# Editing a nanobody against a DUF3253 protein

The target is a DUF3253 domain-containing protein from Pseudomonadota, possibly a single domain of it: MTSTRYVERILELLAQRDSGKPICPSEVLPVEERKDKVKMEEVREAARGLERKGEIEITQKGRAVDPKSIKGPIRLRLKK

The starting nanobody, numbered sequentially along its chain, is: EVQLVESGGGLVQAGGSLRLSCVASGITIENNMMAWYRQPPGNERDWVATIFKEYLLYADSVKGRFTVSRDNAKNTLYLQMNSLEPEDTATYYCWDHQNGIWGQGTLVTVSS

The two are predicted to dock like this:
Amino acid sequence: MTSTRYVERILELLAQRDSGKPICPSEVLPVEERKDKVKMEEVREAARGLERKGEIEITQKGRAVDPKSIKGPIRLRLKK
Amino acid sequence: EVQLVESGGGLVQAGGSLRLSCVASGITIENNMMAWYRQPPGNERDWVATIFKEYLLYADSVKGRFTVSRDNAKNTLYLQMNSLEPEDTATYYCWDHQNGIWGQGTLVTVSS
């Protein structure tokens, strides 16, 4: 229900964050849902969709990374 | 020098319409995340609408009544406000997220 809503939520959060500052994907979900692995994967899929369109970057430790080789926590930021 | 200059505010009766403009200079707004905010008298500045590429995002209080758009050739952001209510009374500001720049604001007063 769904990836369009998650895309909008990602962009809403980024719009309200200071320029250049990232968000964590878990911020898309209410606190009580953040351990739901299915919903977290849906959020990450929404982020990958935005990244493929060149609209955001997926980063680790401040560096843009290849989504297919990622292990561990990621952050999302607007593309410059 | 980067500037955002809003215009189009004024006094309008409830149920009426206004179109606000925000002319940008010193930057190109086409690919930026651009937004309208408003500050009601005596209150904090509230988000109204955002345009970023093909994405249009609206605060719940304005969905269906307000439309954000831009004209890239004129480097101008617009806010079309329809079905205005007294609660829409505020100073409206244009915001460029990437540059961190606000406009000076344009006052909209909606009378009952």
């Amino acid at each position: 229900m769904t990836s369009t809503r998650y895309v909008e939520r990602i962009l809403e959060l980024l719009a309200q964050r200071d320029s250049g500052k990232p968000i964590c994907p878990s911020e898309v979900l209410p606190v009580e849902e953040r351990k739901d692995k299915v919903k977290m994967e849906e959020v990450r899929e929404a982020a990958r969709g935005l990244e493929r369109k060149g609209e955001i970057e997926i980063t680790q430790k401040g560096r843009a990374v290849d989504p297919k080789s990622i292990k561990g926590p990621i952050r999302l930021r607007l593309k410059k | 020098e980067v500037q955002l200059v809003e215009s189009g505010g004024g006094l309008v009766q409830a149920g009426g319409s206004l179109r606000l403009s925000c002319v940008a200079s010193g930057i190109t707004i086409e690919n930026n995340m651009m937004a309208w905010y408003r500050q009601p008298p005596g209150n904090e500045r509230d988000w109204v609408a955002t345009i970023f590429k093909e994405y249009l995002l609206y605060a719940d209080s304005v969905k269906g009544r307000f439309t954000v758009s831009r004209d890239n050739a004129k480097n101008t952001l617009y806010l079309q406000m329809n079905s205005l209510e007294p609660e829409d009374t505020a100073t409206y500001y244009c915001w460029d997220h990437q540059n961190g720049i606000w406009g000076q604001g344009t006052l909209v007063t909606v009378s009952s």

All structures here, and all verdicts on whether an edit helps, hurts or preserves binding, come from computation rather than measurement.

## 1. Y55W

The starting design serves as the reference. Its Y55, in CDR2, lies against target V7, L11, L50 and E55 and hydrogen-bonds to target K53 and E55. Replacing it with tryptophan leaves predicted affinity about the same, so the edit is not kept.

W55 retains target V7, L11 and L50 and adds E8, but hydrogen-bonds only to E55. One aromatic ring with a polar group can apparently stand in for another on this hydrophobic patch.

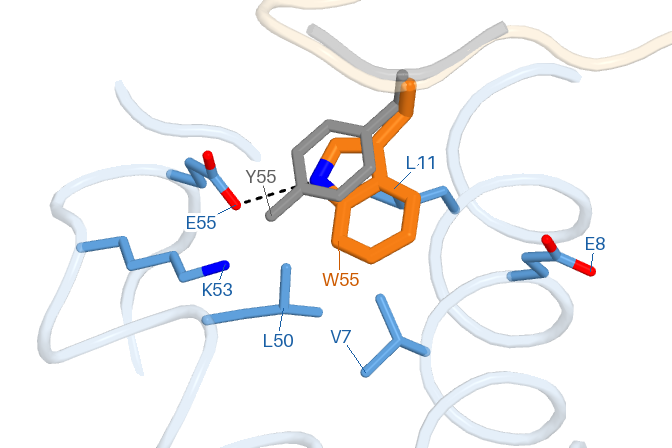
Y55W near target V7, L11, L50, K53 and E55, with the old side chain gray, the new one orange and target residues blue. Here and below, any dashes link polar atoms that lie close in one sampled model; the discussion ignores those that don't recur across predictions.

## 2. E54K

Binder E54, in CDR2, forms a salt bridge with target K53 while sitting near the like charge of target E55. With lysine here, the mutant performs much like the reference in silico, and E54 stays.

K54 now faces a like charge in target K53, and binder Y55 loses its hydrogen bond to that residue. Since reversing the charge costs so little, the salt bridge probably contributes little overall.

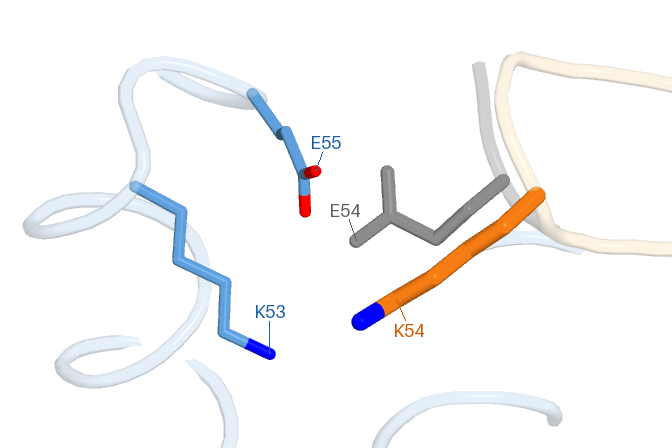
E54K beside target K53 and E55.

## 3. Y55M

Methionine replaces the binder tyrosine that covers target V7, L11 and L50 and bonds to K53 and E55. This is predicted to weaken binding, and the edit is dropped.

The mutant cannot be placed reliably on the target. Methionine is hydrophobic, but it offers neither a flat ring nor a good partner for the charged residues nearby, which may explain the loss.

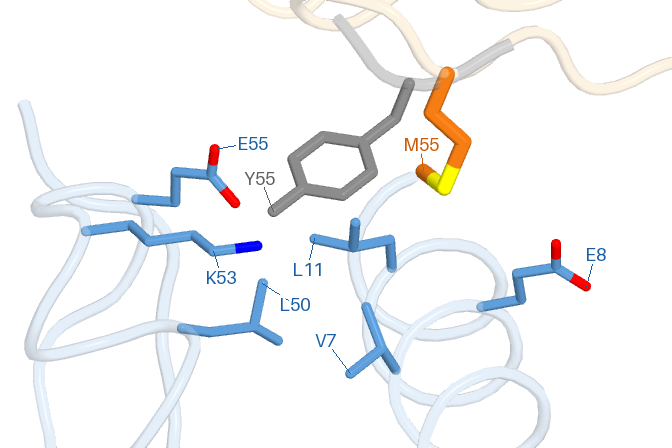
Y55M with target V7, L11, L50, K53 and E55.

## 4. Y55E

The same tyrosine, spanning the hydrophobic patch and target K53 and E55, becomes a negatively charged glutamate. Predicted affinity is essentially unchanged, and the reference stands.

The new glutamate touches target L11 and E55 and forms a salt bridge with target K53, despite the like charge of target E55. Contact with V7 and L50 disappears, binder L57 leaves target E12, and binder H97 loses its backbone hydrogen bond to target S19. The salt bridge may offset these losses in this setting.

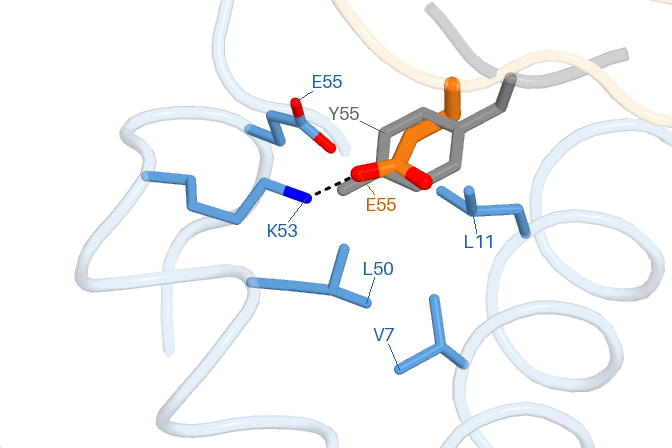
Y55E among target V7, L11, L50, K53 and E55.

## 5. L57W

Binder L57, in CDR2, rests against target E8, L11 and E12. Tryptophan here is predicted to strengthen binding, and this mutant becomes the reference.

W57 contacts target L11 and E12. Binder Y55 picks up target E8 and loses its hydrogen bond to target K53. The broad indole may cover the helix surface more fully than leucine does, although it reaches no new target residue.

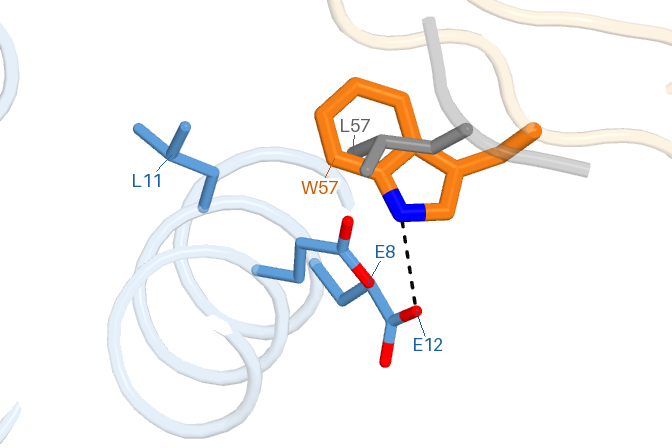
L57W against target E8, L11 and E12.

## 6. Y55K

With W57 in place, binder Y55 touches target V7, E8 and L11. When lysine takes over, predicted affinity decreases sharply, so the tyrosine remains.

No dependable bound structure emerges. Lysine removes the ring from the hydrophobic patch and may also bring a positive charge close to target K53.

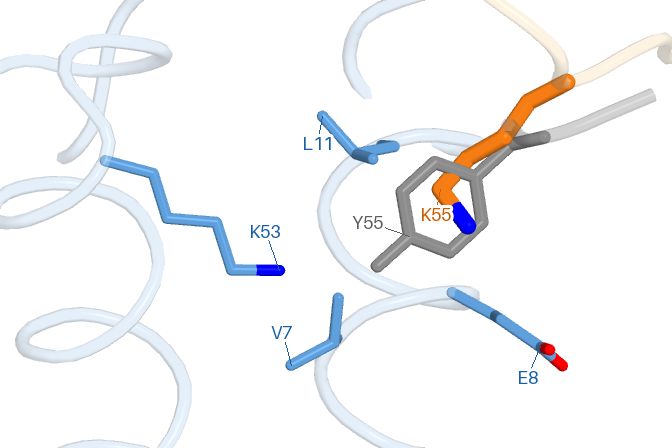
Y55K near target V7, E8, L11 and K53.

## 7. F52M

Binder F52, in CDR2, sits against target L11 and E55. The methionine mutant underperforms in silico and is set aside.

M52 keeps those neighbors and also reaches target L78, so the contacts alone do not explain the decline. A rigid, flat ring may fill this space better than a flexible chain.

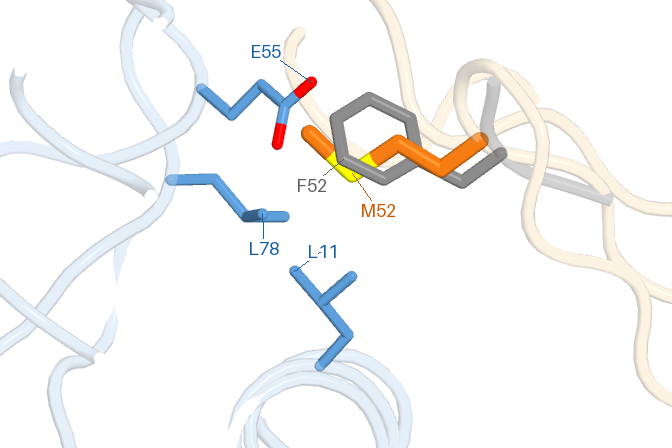
F52M with target L11, E55 and L78.

## 8. H97R

Binder H97, in CDR3, hydrogen-bonds to the backbone of target L14, A15 and R17. It also nestles against A15, S19 and L78, and its own backbone bonds to S19. Arginine here is predicted to weaken binding severely, and H97 is retained.

The modelled complex is too uncertain to interpret. Histidine's compact ring seems suited to the backbone groups where the target helix gives way to a loop, and the longer, charged arginine probably cannot reproduce that geometry.

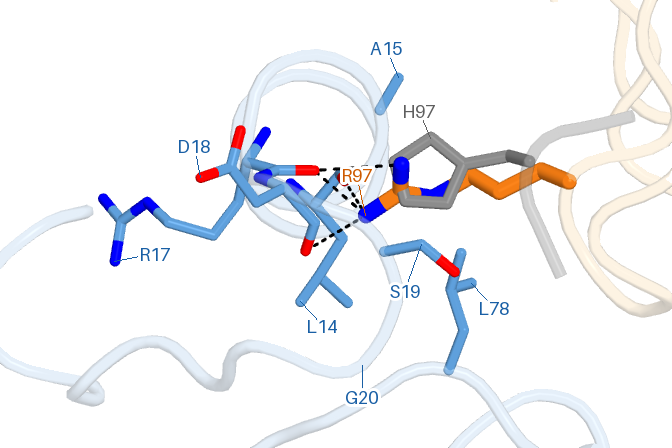
H97R beside target L14, A15, R17, S19 and L78.

## 9. E54L

Leucine replaces binder E54, the salt-bridge partner of target K53. The computed effect on binding is negligible, and the reference does not change.

L54 makes no consistent contact with the target. Negative, positive and hydrophobic side chains have now fared alike here, suggesting a peripheral position.

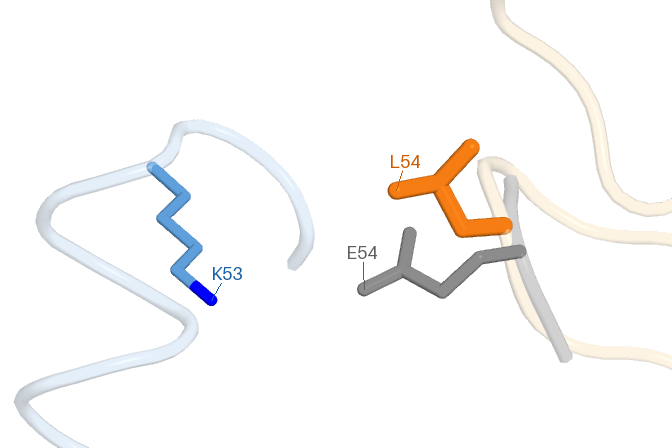
E54L near target K53.

## 10. F52I

Binder F52, which contacts target L11 and E55, becomes isoleucine. A large decrease in predicted affinity follows, and the edit is discarded.

The mutant has no well-defined position on the target. Isoleucine is shorter than phenylalanine and branches next to the backbone, so it may fail to reach the surface that the ring covers.

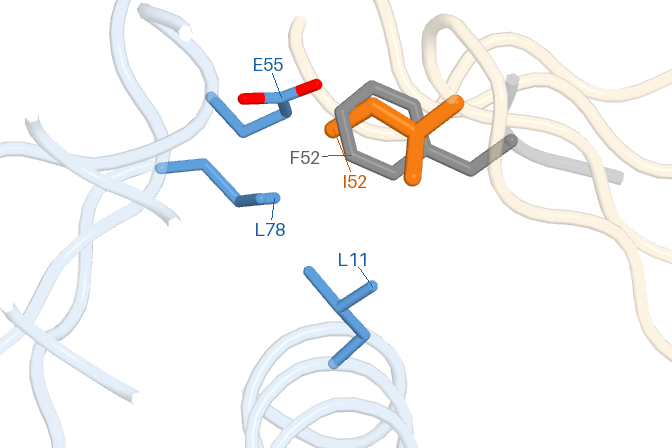
F52I with target L11, E55 and L78.

## 11. Y55N

Asparagine takes the place of binder Y55, which lies on target V7, E8 and L11. This mutant underperforms the reference in silico and is not carried forward.

N55 only grazes target L11 and E55, and binder M33 loses its contact with target L11. A small amide probably leaves much of the hydrophobic patch uncovered.

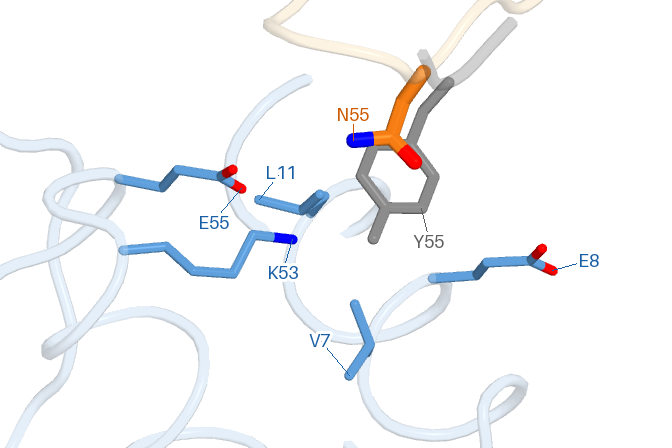
Y55N near target V7, E8, L11, K53 and E55.

## 12. Y55E

Glutamate again replaces binder Y55, now alongside W57, where the tyrosine contacts target V7, E8 and L11. This time predicted affinity decreases steeply, and Y55 stays.

There is no trustworthy structure to explain the result. The only sequence difference from mutant 4 is W57, which may favor an arrangement that depends more on the ring at binder position 55. An edit tolerated in one background needs testing again in another.

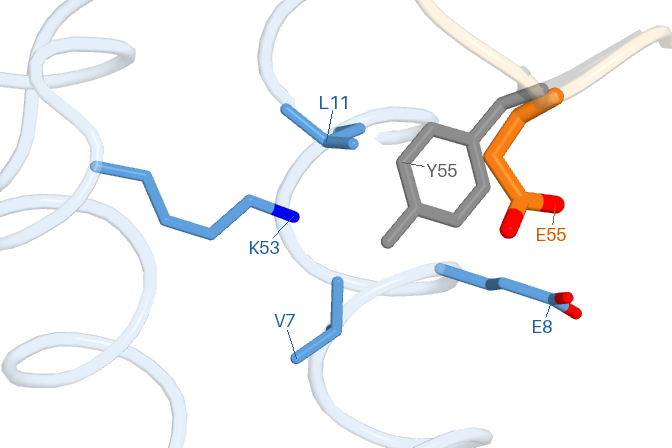
Y55E laid onto the earlier design's pose, with target V7, E8, L11 and K53.

## 13. M33I

Binder M33, in CDR1, touches target L11, A15 and L78. Swapping it for isoleucine is predicted to weaken binding greatly, so methionine is kept.

The prediction yields no convincing binding arrangement. Both side chains are hydrophobic, which points to shape: the long, unbranched methionine can probably extend between these target residues in a way that isoleucine cannot.

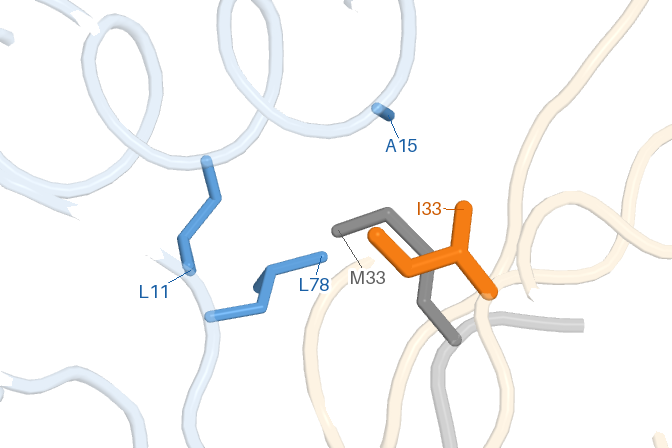
M33I with target L11, A15 and L78.

## 14. Y55S

Binder Y55, resting on target V7, E8 and L11, is shortened to serine. In silico, the mutant falls far below the reference and is dropped.

Its placement on the target is unresolved. Serine keeps a hydroxyl, but probably has neither the reach to use it as tyrosine can nor the surface to cover V7 and L11.

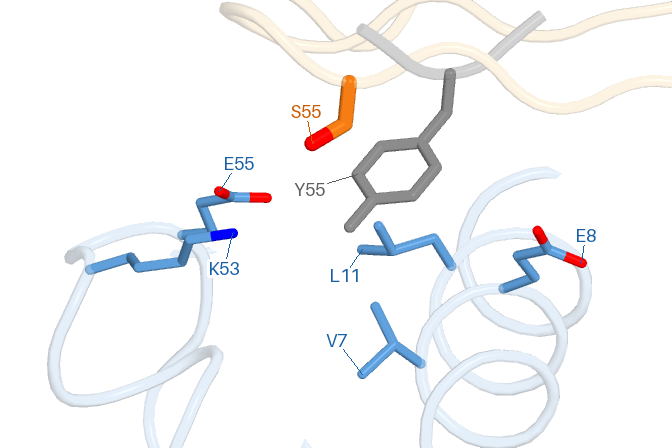
Y55S near target V7, E8, L11, K53 and E55.

## 15. F52L

Leucine is substituted for binder F52, the neighbor of target L11 and E55. Predicted affinity decreases markedly, and the reference keeps F52.

As with isoleucine, no reliable complex is obtained. Both branched side chains fare worse than the longer methionine, and all fall short of phenylalanine, suggesting that reach and a flat face both matter.

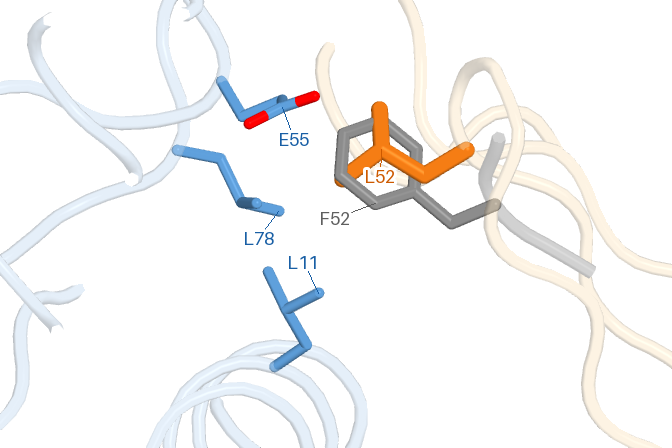
F52L with target L11, E55 and L78.

## 16. K53F

The binder's own K53, in CDR2, lies against target E55. With phenylalanine here, predicted affinity increases, and the mutant becomes the new reference.

F53 still contacts only target E55. Binder Y55 regains its hydrogen bond to target K53 and leaves target E8. The lysine made no salt bridge despite its acidic neighbor, so a ring may simply offer a better surface against this loop, though the contacts do not settle the cause.

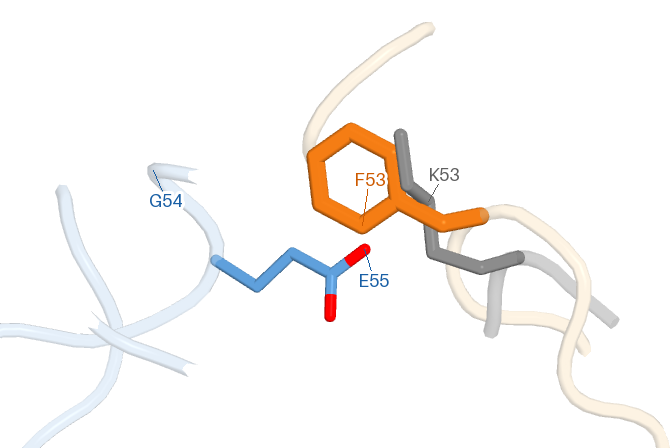
Binder K53F beside target G54 and E55.

## 17. F53Y

Binder F53, touching target E55, gains a hydroxyl by becoming tyrosine. This is predicted to make little difference to binding, and F53 remains.

Y53 has the same target neighbor and forms no hydrogen bond to it. The ring the two residues share is probably what counts.

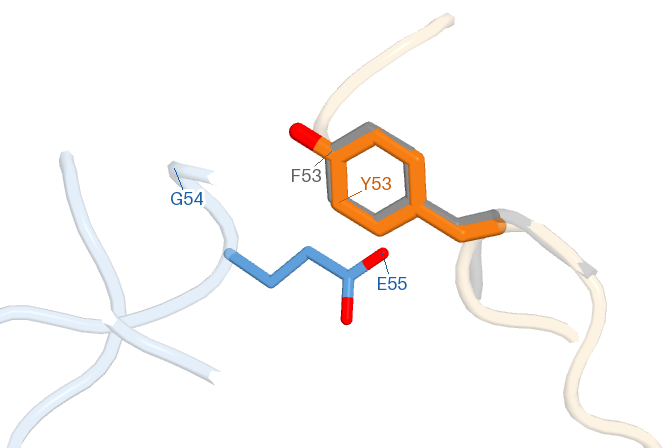
F53Y beside target G54 and E55.

## 18. M33I

Isoleucine is tried for binder M33 in the reference carrying F53 and W57, where methionine still touches target L11, A15 and L78. The mutant underperforms by a wide margin in silico and is not kept.

I33 holds target A15 and L78 but misses L11. Binder Y55 gains target L50, while W57 loses target E12, and H97 loses both target L78 and its backbone bond to S19. A poor fit at binder position 33 thus appears to disturb both CDR2 and CDR3.

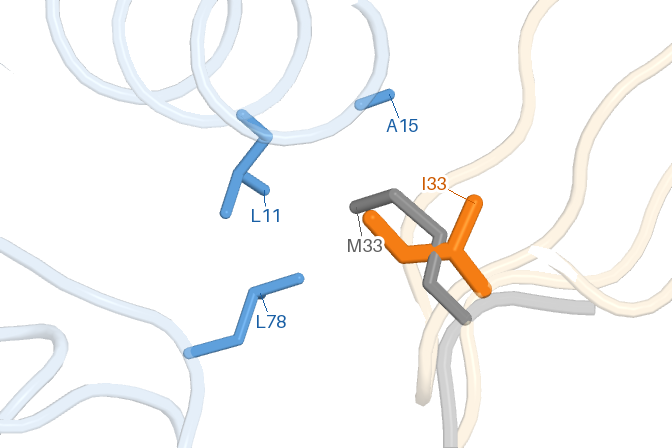
M33I among target L11, A15 and L78.

## 19. Q98N

Binder Q98, in CDR3, contacts target L78, hydrogen-bonds to the backbone of target K79 and uses its own backbone to bond to target S19. Shortening it to asparagine is predicted to strengthen binding, and this mutant becomes the reference.

N98 keeps the L78 contact and the K79 bond but no longer bonds to S19. The contacts do not account for the gain, although a shorter amide may hold the K79 backbone with less flexibility to give up.

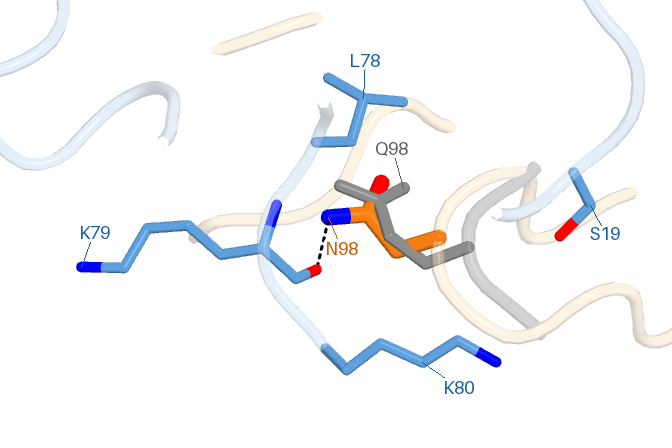
Q98N with target S19, L78, K79 and K80.

## The resulting design

The best design carries K53F/L57W/Q98N. It far outperforms the starting nanobody in silico, and its interface is modelled with confidence.

Its sequence is: EVQLVESGGGLVQAGGSLRLSCVASGITIENNMMAWYRQPPGNERDWVATIFFEYLWYADSVKGRFTVSRDNAKNTLYLQMNSLEPEDTATYYCWDHNNGIWGQGTLVTVSS

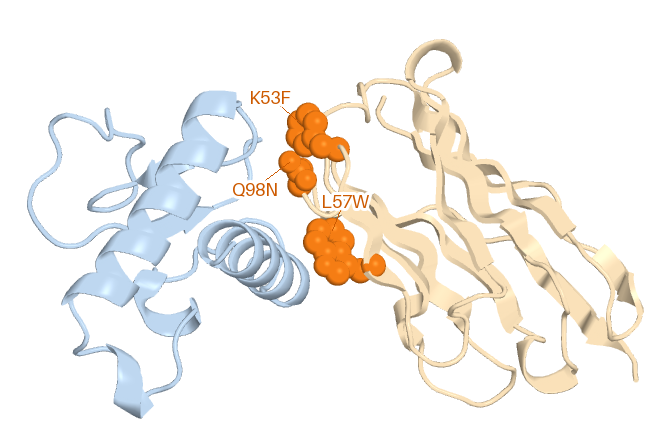
The whole final complex, with the target pale blue, the binder pale orange and side chains that differ from the start as orange spheres.

## What this target wants from a binder

The predictions favor close-fitting hydrophobic side chains around target L11, which binder M33, F52, Y55 and W57 all touch. Position 33 favors methionine, which also reaches target A15 and L78, and position 52 favors phenylalanine. Position 55 is best served by an aromatic residue over target V7 and L11, with tryptophan matching tyrosine in the starting background. Tryptophan is preferred over leucine at 57, and either phenylalanine or tyrosine suits 53, against target E55.

In CDR3, the predictions favor compact polar side chains that bond to the target's backbone: H97 to target L14 and R17, and N98 to target K79, with both also touching target L78. Binder W95 and the backbones of H97 and G100 engage target S19 in the final model, though W95 and G100 were never varied.

The edits to avoid, on these predictions, are isoleucine at binder position 33, aliphatic replacements at 52, arginine at 97, and methionine or small polar residues at 55. Charged residues at 55 also fare badly once W57 is present. Binder position 54 tolerates very different side chains despite its salt bridge, so the fit of the hydrophobic and backbone contacts appears to matter more here than that charge pair.